Substitutions in a minibinder against an Enterococcus DUF6973 domain-containing protein

Target sequence: MATKRTNALYKNGLHNGNGDAFRHTYWNAEMATMLAGYGSSFNPSNGKTNAKRWADAHEENKNQPANEKQMDLFNNNVGRSIVNKKYSSKDLEKKALAKVDAGSCRRIVNNKVVATTKVR

Starting binder, 69 residues: SDEDARLSIDLLIMPAKGRGLTKLAAQMEKAKSAHPTYEDALKDVLAKVDASDDENVKKLAAIFVDYMN

Predicted complex (target, then binder):
Amino acid sequence: MATKRTNALYKNGLHNGNGDAFRHTYWNAEMATMLAGYGSSFNPSNGKTNAKRWADAHEENKNQPANEKQMDLFNNNVGRSIVNKKYSSKDLEKKALAKVDAGSCRRIVNNKVVATTKVR
Amino acid sequence: SDEDARLSIDLLIMPAKGRGLTKLAAQMEKAKSAHPTYEDALKDVLAKVDASDDENVKKLAAIFVDYMN
Repeated sequence: MATKRTNALYKNGLHNGNGDAFRHTYWNAEMATMLAGYGSSFNPSNGKTNAKRWADAHEENKNQPANEKQMDLFNNNVGRSIVNKKYSSKDLEKKALAKVDAGSCRRIVNNKVVATTKVR
Repeated sequence: SDEDARLSIDLLIMPAKGRGLTKLAAQMEKAKSAHPTYEDALKDVLAKVDASDDENVKKLAAIFVDYMN
């Protein structure tokens, strides 16, 4: 889902770049949305909390450099921050793209965690 | 990882219960305890989710699998 959309939207940055940032942002927006909506009412706070539990555990259990973990945790949080009401998958994708294009997400350049750009 | 699998199972059971899918939730809880690892248990849980008619639980499972791969 997120990986398929990323590969359709980005030619570049699929590993630690803008595409990678979009993928993590969109995954966490989708996870938070789905985990907010399983009861009788949409609960964004609950959705964000549970999506964070899962994503943080995954990043801690991964064998990865510290700067990549820092970047991924940052982008995961940006994705969750989008979810303040129930959005469609199309709307979440648009919002995640906007976050990356605006430089609100992070990527790695020369081993340093820096802002994303609109290069795709 | 086995912790990723454990959390995935727990976070699939929770919405299944919240949506009133008591048979599916029970099947997932049984699968969780029936295997020597949570990674094996998750394979069984995903099969139960795939066999169900609930598109919301199916979509959540697909998101977790996508992230893990």

The site was mostly helical, with the target's W27, M31, M34, L35 and W54 offering hydrophobic surface and its Y38 sitting in a loop. The binder met it with helix 1 (including positions 4 to 19) and helix 4 (including 56 to 68). All structures and binding outcomes here were predicted by computer, not measured. Each mutant was compared with the parent sequence, meaning the best design up to that point.

1. R19K with F64I was predicted to diminish binding sharply. Lysine lay against the target's Y38 as arginine had, while the smaller isoleucine kept target M31 but lost W54. Binder L7 also left W54, so thinner coverage of that ring may have contributed.

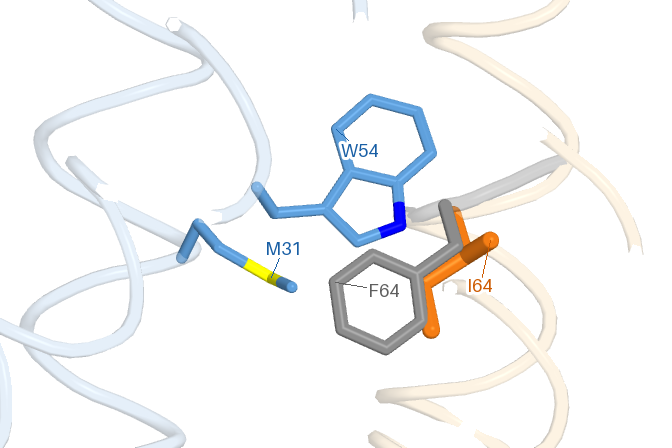
F64I beside target M31 and W54, with the old side chain gray, the new one orange and target residues blue. Throughout, dashed lines are the polar contacts of just the one model drawn; the text counts only contacts that most of the models share.

2. Predicted affinity fell steeply with D66E and Y67W, and no reliable complex emerged. Binder D66 had hydrogen-bonded to target A2, T3 and W27, while Y67 had nestled among aromatic residues and bonded to target E59 and N76. Larger side chains may not have fitted either arrangement.

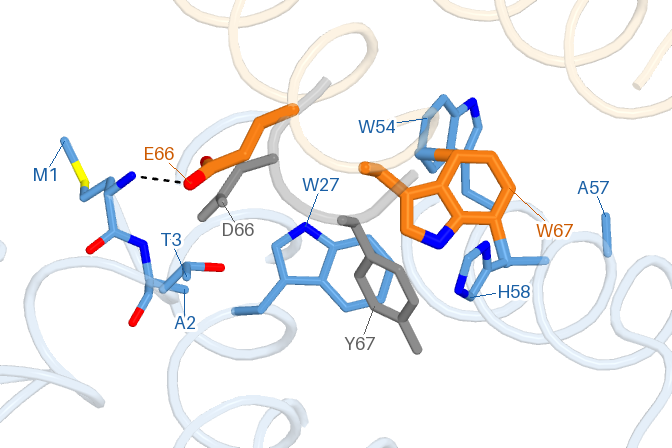
Y67W and D66E near target A2, T3, W27, W54 and H58.

3. P15F with F64I was predicted to boost binding, and this mutant became the parent sequence. Proline had touched only the target's Y38; phenylalanine also reached M34. Isoleucine only grazed target M31 and W54. Since F64I also appeared in the first mutant, the added hydrophobic surface at 15 was the likelier benefit, though it was not tested alone.

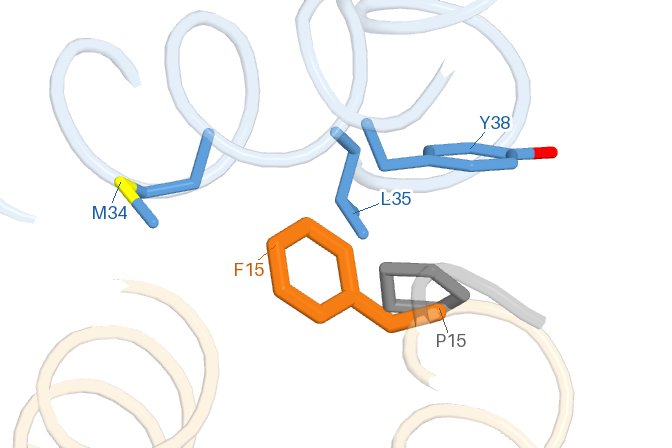
P15F with target M34, L35 and Y38.

4. L7R and M14F increased predicted affinity again and were carried forward into the parent sequence. In helix 1, arginine rested on the target's A57, which leucine had only brushed. Phenylalanine took over methionine's contacts with target Y38 and N50, and binder F15 now reached target L35. Either substitution could have supplied the gain.

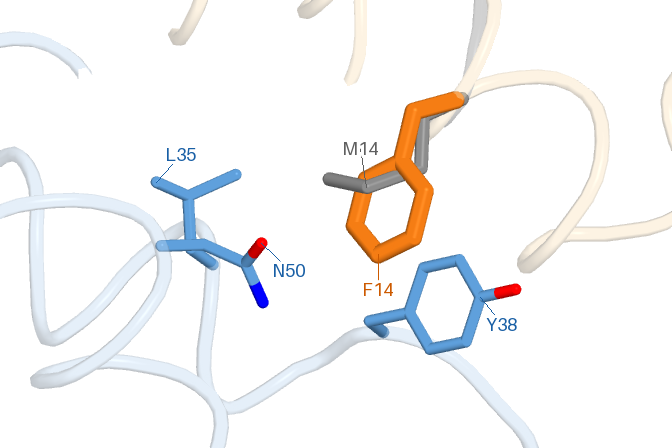
M14F with target L35, Y38 and N50.

5. S1N with N56D left predicted binding essentially unchanged, so the parent sequence stayed. The binder's first residue still only skimmed target N61. Aspartate sat closer against target M34 than asparagine had, but a charged group probably had little to gain from methionine.

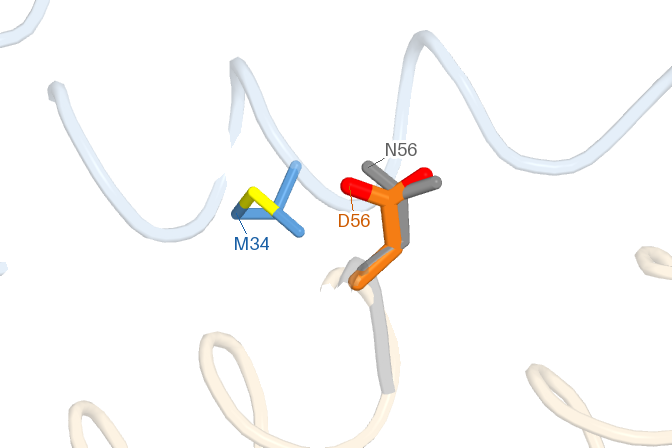
N56D beside target M34.

6. L11I and F15M greatly decreased predicted affinity, leaving no trustworthy pose. Binder L11 had lain against target L35 and W54, and F15 against M34, L35 and Y38. Both replacements were hydrophobic, suggesting that shape mattered too.

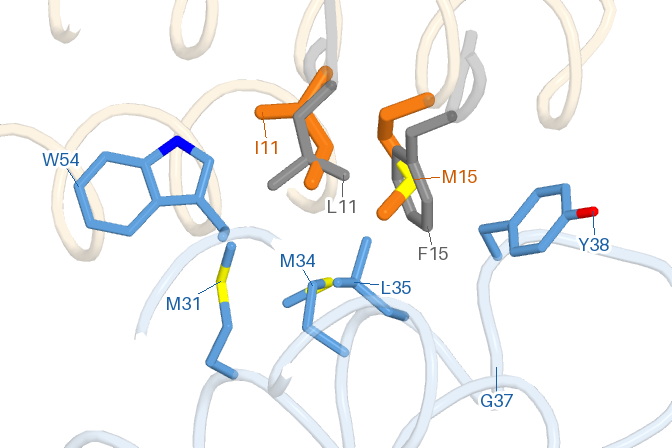
F15M and L11I among target M34, L35, Y38 and W54.

7. I63T with I64F was predicted to diminish binding heavily. The restored phenylalanine regained target M31 and W54, but threonine gave up isoleucine's contacts with target M1, E30 and M31 and settled against W27. A smaller, more polar residue plausibly covered that patch poorly.

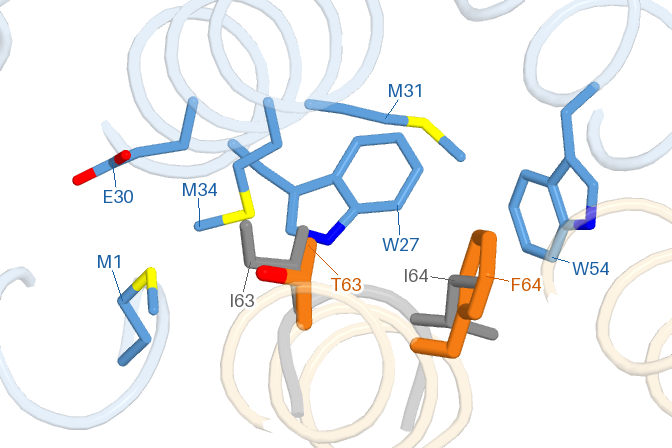
I63T and I64F with target M1, W27, E30, M31 and W54.

8. Predicted affinity decreased with F15Y and Y67F, which added a hydroxyl to helix 1 and removed one from helix 4. Tyrosine at 15 lost target L35. Phenylalanine at 67 stayed against target W27, W54 and H58 but could not make the parent's hydrogen bonds to N28 and N76. Either loss might have mattered.

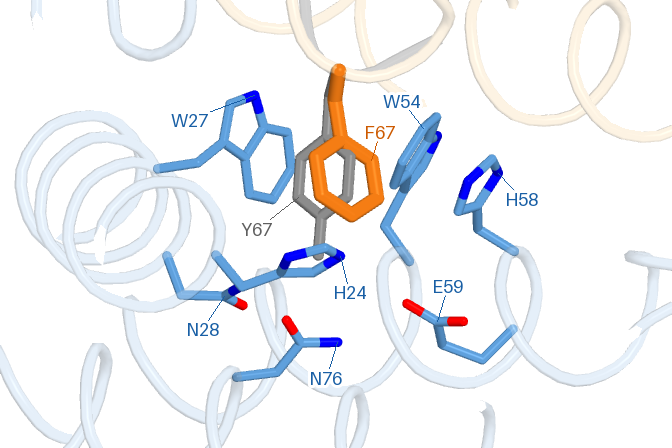
Y67F among target W27, N28, W54, H58 and N76.

9. R7Y with I63G was predicted to diminish binding. Tyrosine kept arginine's contact with target A57, whereas glycine had no side chain to cover target M1, E30 and M31. Nearby, binder D66 lost its bonds to the target's T3 and W27 side chains. Glycine, which also destabilizes helices, was the stronger suspect.

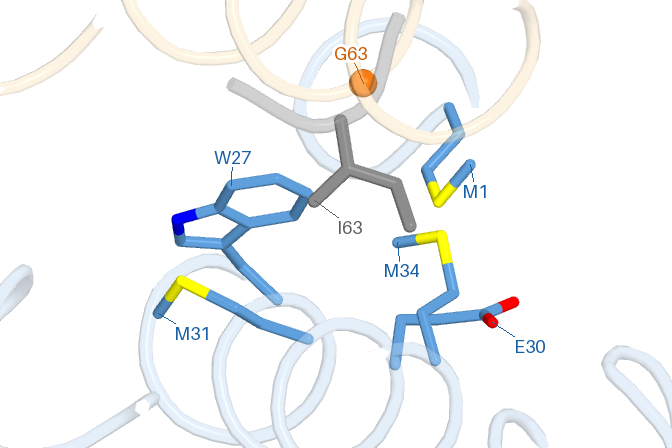
I63G near target M1, W27, E30 and M31.

10. S1N with F14M made no appreciable difference to predicted affinity, and the parent sequence was kept. Asparagine had no stable contact, and methionine met target Y38 and N50 as phenylalanine had. Reverting position 14 at so little cost hinted that L7R had mattered more in the fourth mutant.

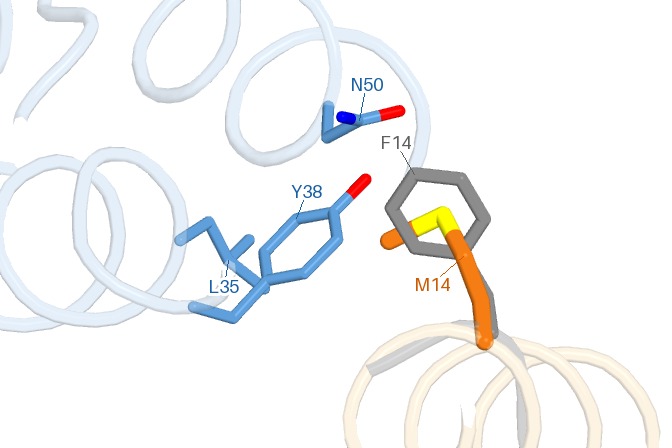
F14M with target L35, Y38 and N50.

11. F14N and L60I brought a large decrease in predicted affinity. Small, polar asparagine left target N50 and scarcely reached Y38. Isoleucine added target M31 and M34 to leucine's L35 contact, but binder D66, further along helix 4, lost target W27. Extra hydrophobic contact evidently did not offset the losses.

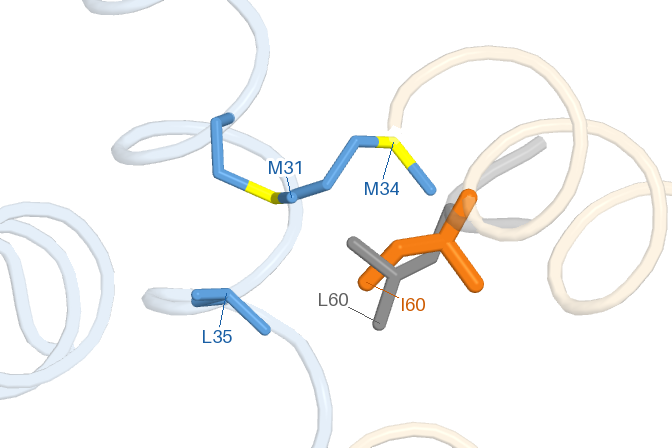
L60I against target M31, M34 and L35.

12. F14Y with R19P was predicted to diminish binding severely, with no dependable pose. Binder F14 had rested on target Y38 and N50, while R19 had only brushed G37. Proline may have distorted helix 1, though a poorly placed hydroxyl at 14 could not be excluded.

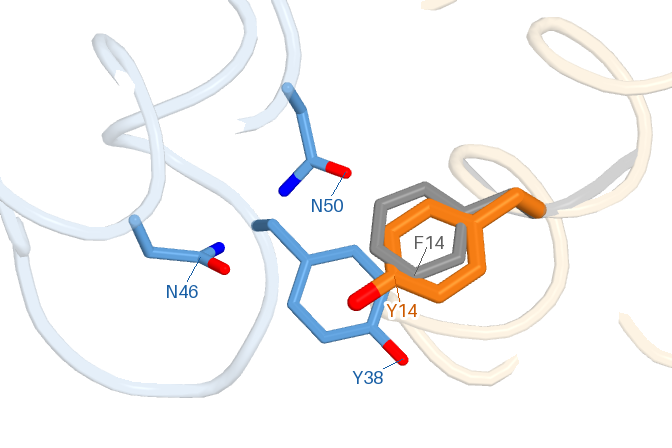
F14Y overlaid on the parent's pose, near target Y38, N46 and N50.

13. Predicted affinity dropped sharply for R19F with D66P, and the binder could not be placed with confidence. Position 19 had little contact to lose. Proline at 66, however, could not reproduce aspartate's hydrogen bonds to target A2, T3 and W27, and may have bent helix 4.

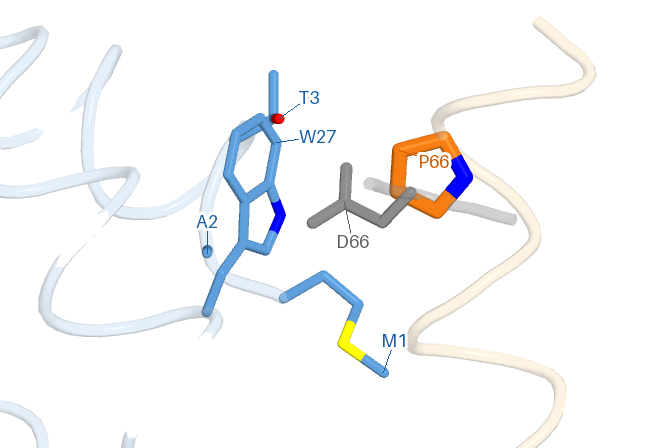
D66P overlaid on the parent's pose, near target M1, A2, T3 and W27.

14. E3Q with R19Q decreased predicted affinity. Position 3 remained barely within reach of target N61, while glutamine at 19 gained hydrogen bonds to the backbone of target G37 and Y38. Binder F15 lost target L35 and binder Y67 lost N28 and M31, but the contacts offered no clear explanation.

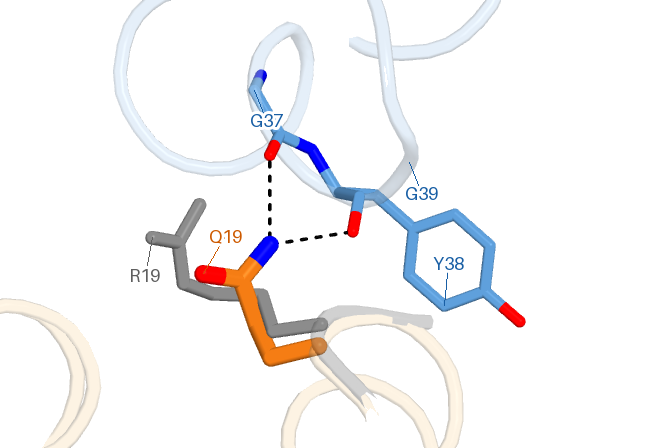
R19Q beside target G37, Y38 and G39.

15. I63V with Y67R was predicted to diminish binding. Valine traded target M1, E30 and M31 for W27 and M34. Arginine formed a salt bridge with target E59 and hydrogen bonds to H24 and H58, but lost tyrosine's bonds to N28 and N76. It also approached the target's positive R23 and K62, where repulsion may have offset its gains.

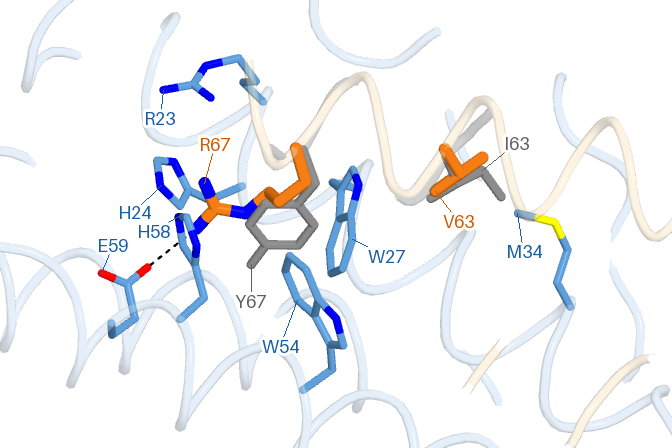
Y67R and I63V with target R23, H24, W27, M34, H58 and E59.

16. K59W and Y67I caused a steep decrease in predicted affinity. Tryptophan lay against target M1 and M34 but lacked lysine's hydrogen bond to S89. Isoleucine kept target W27, W54 and H58 while losing M31, A55, N28 and N76. Both substitutions thus removed polar links that probably helped position helix 4.

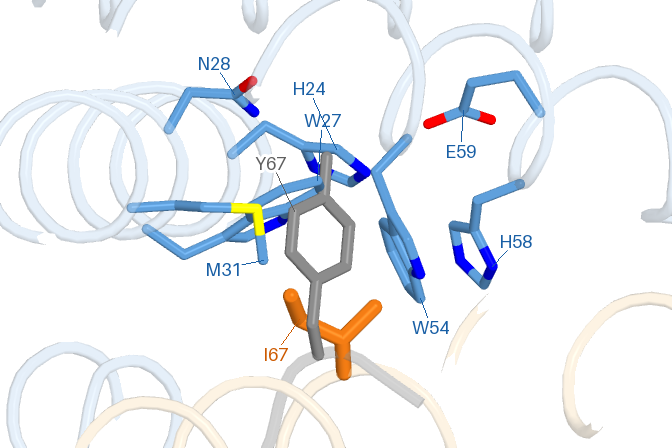
Y67I among target W27, N28, M31, W54 and H58.

17. F14T with D66L was predicted to diminish binding greatly, and no credible pose was found. Threonine offered less surface for target Y38 and N50. Leucine resembled aspartate in shape but had no oxygens to accept hydrogen bonds from the target's N-terminal residues or W27.

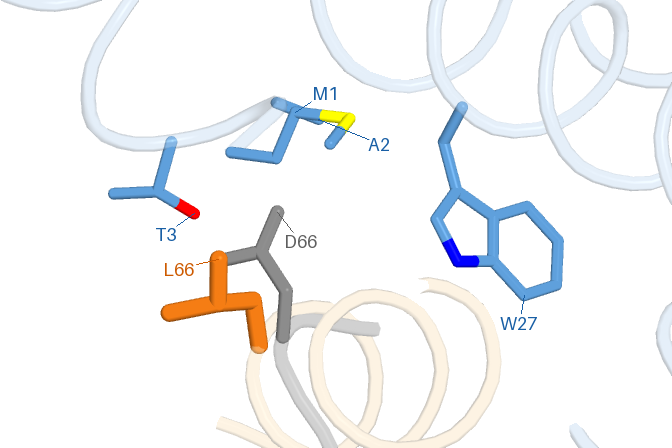
D66L near target M1, A2, T3 and W27.

18. With L11F and Y67F, predicted affinity decreased drastically and the binder's placement became uncertain. Y67F again removed the hydroxyl that had linked to target N28 and N76. The eighth mutant had kept a pose despite that, suggesting that phenylalanine at 11 crowded leucine's spot by target L35 and W54.

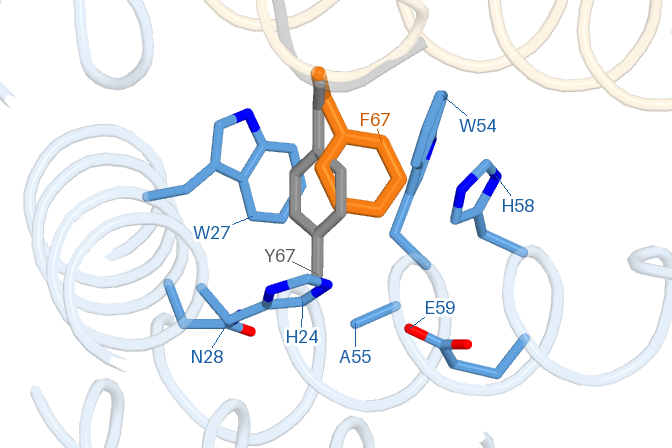
Y67F with target W27, N28, W54, A55 and H58.

19. D4P with F14L left predicted affinity about level, and the parent sequence stood. Proline exchanged aspartate's hydrogen bond to target H58 for contact with N61, and leucine only grazed target Y38 and N50. Proline was perhaps tolerated because it sat near the start of helix 1.

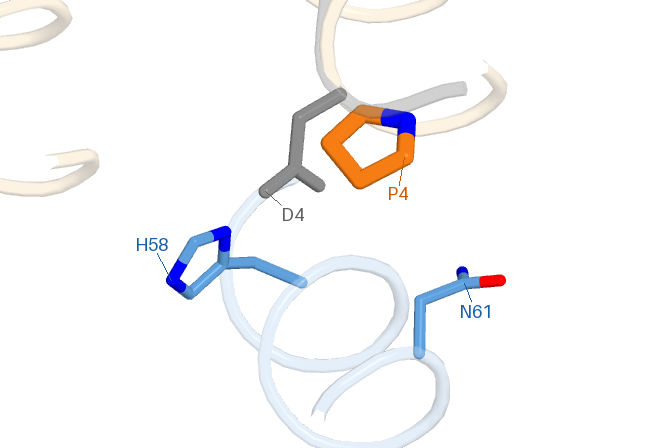
D4P beside target H58 and N61.

The best design overall was the fourth mutant, carrying L7R, M14F, P15F and F64I. Its modelled interface was confident, and its predicted binding was far stronger than the starting binder's.

Final sequence: SDEDARRSIDLLIFFAKGRGLTKLAAQMEKAKSAHPTYEDALKDVLAKVDASDDENVKKLAAIIVDYMN

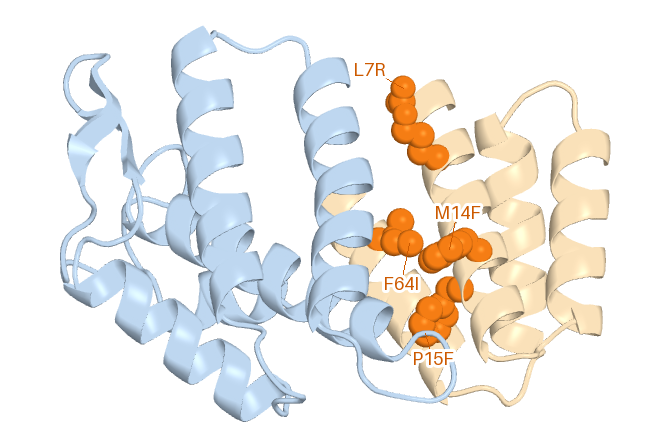
The whole final complex, with the target pale blue, the binder pale orange and side chains that differ from the start shown as orange spheres.

Because substitutions came in pairs, preferences at single positions remained inferences. On binder helix 4, the predictions favored aspartate at 66 to bond with target A2, T3 and W27, and tyrosine at 67, with its ring among W27, W54 and H58 and its hydroxyl free to bond. Isoleucine at 63 covered target M31, supported by binder L60 and K59. On helix 1, they favored leucine at 11 against target L35 and W54, phenylalanine at 15 across M34, L35 and Y38, and probably arginine at 7. Position 14 accepted phenylalanine, methionine or leucine, and positions 1, 4 and 56 tolerated the changes tried. The predictions argued against replacing binder L11, D66 or Y67, shrinking I63, putting small polar residues at 14, or placing proline at 19 or 66.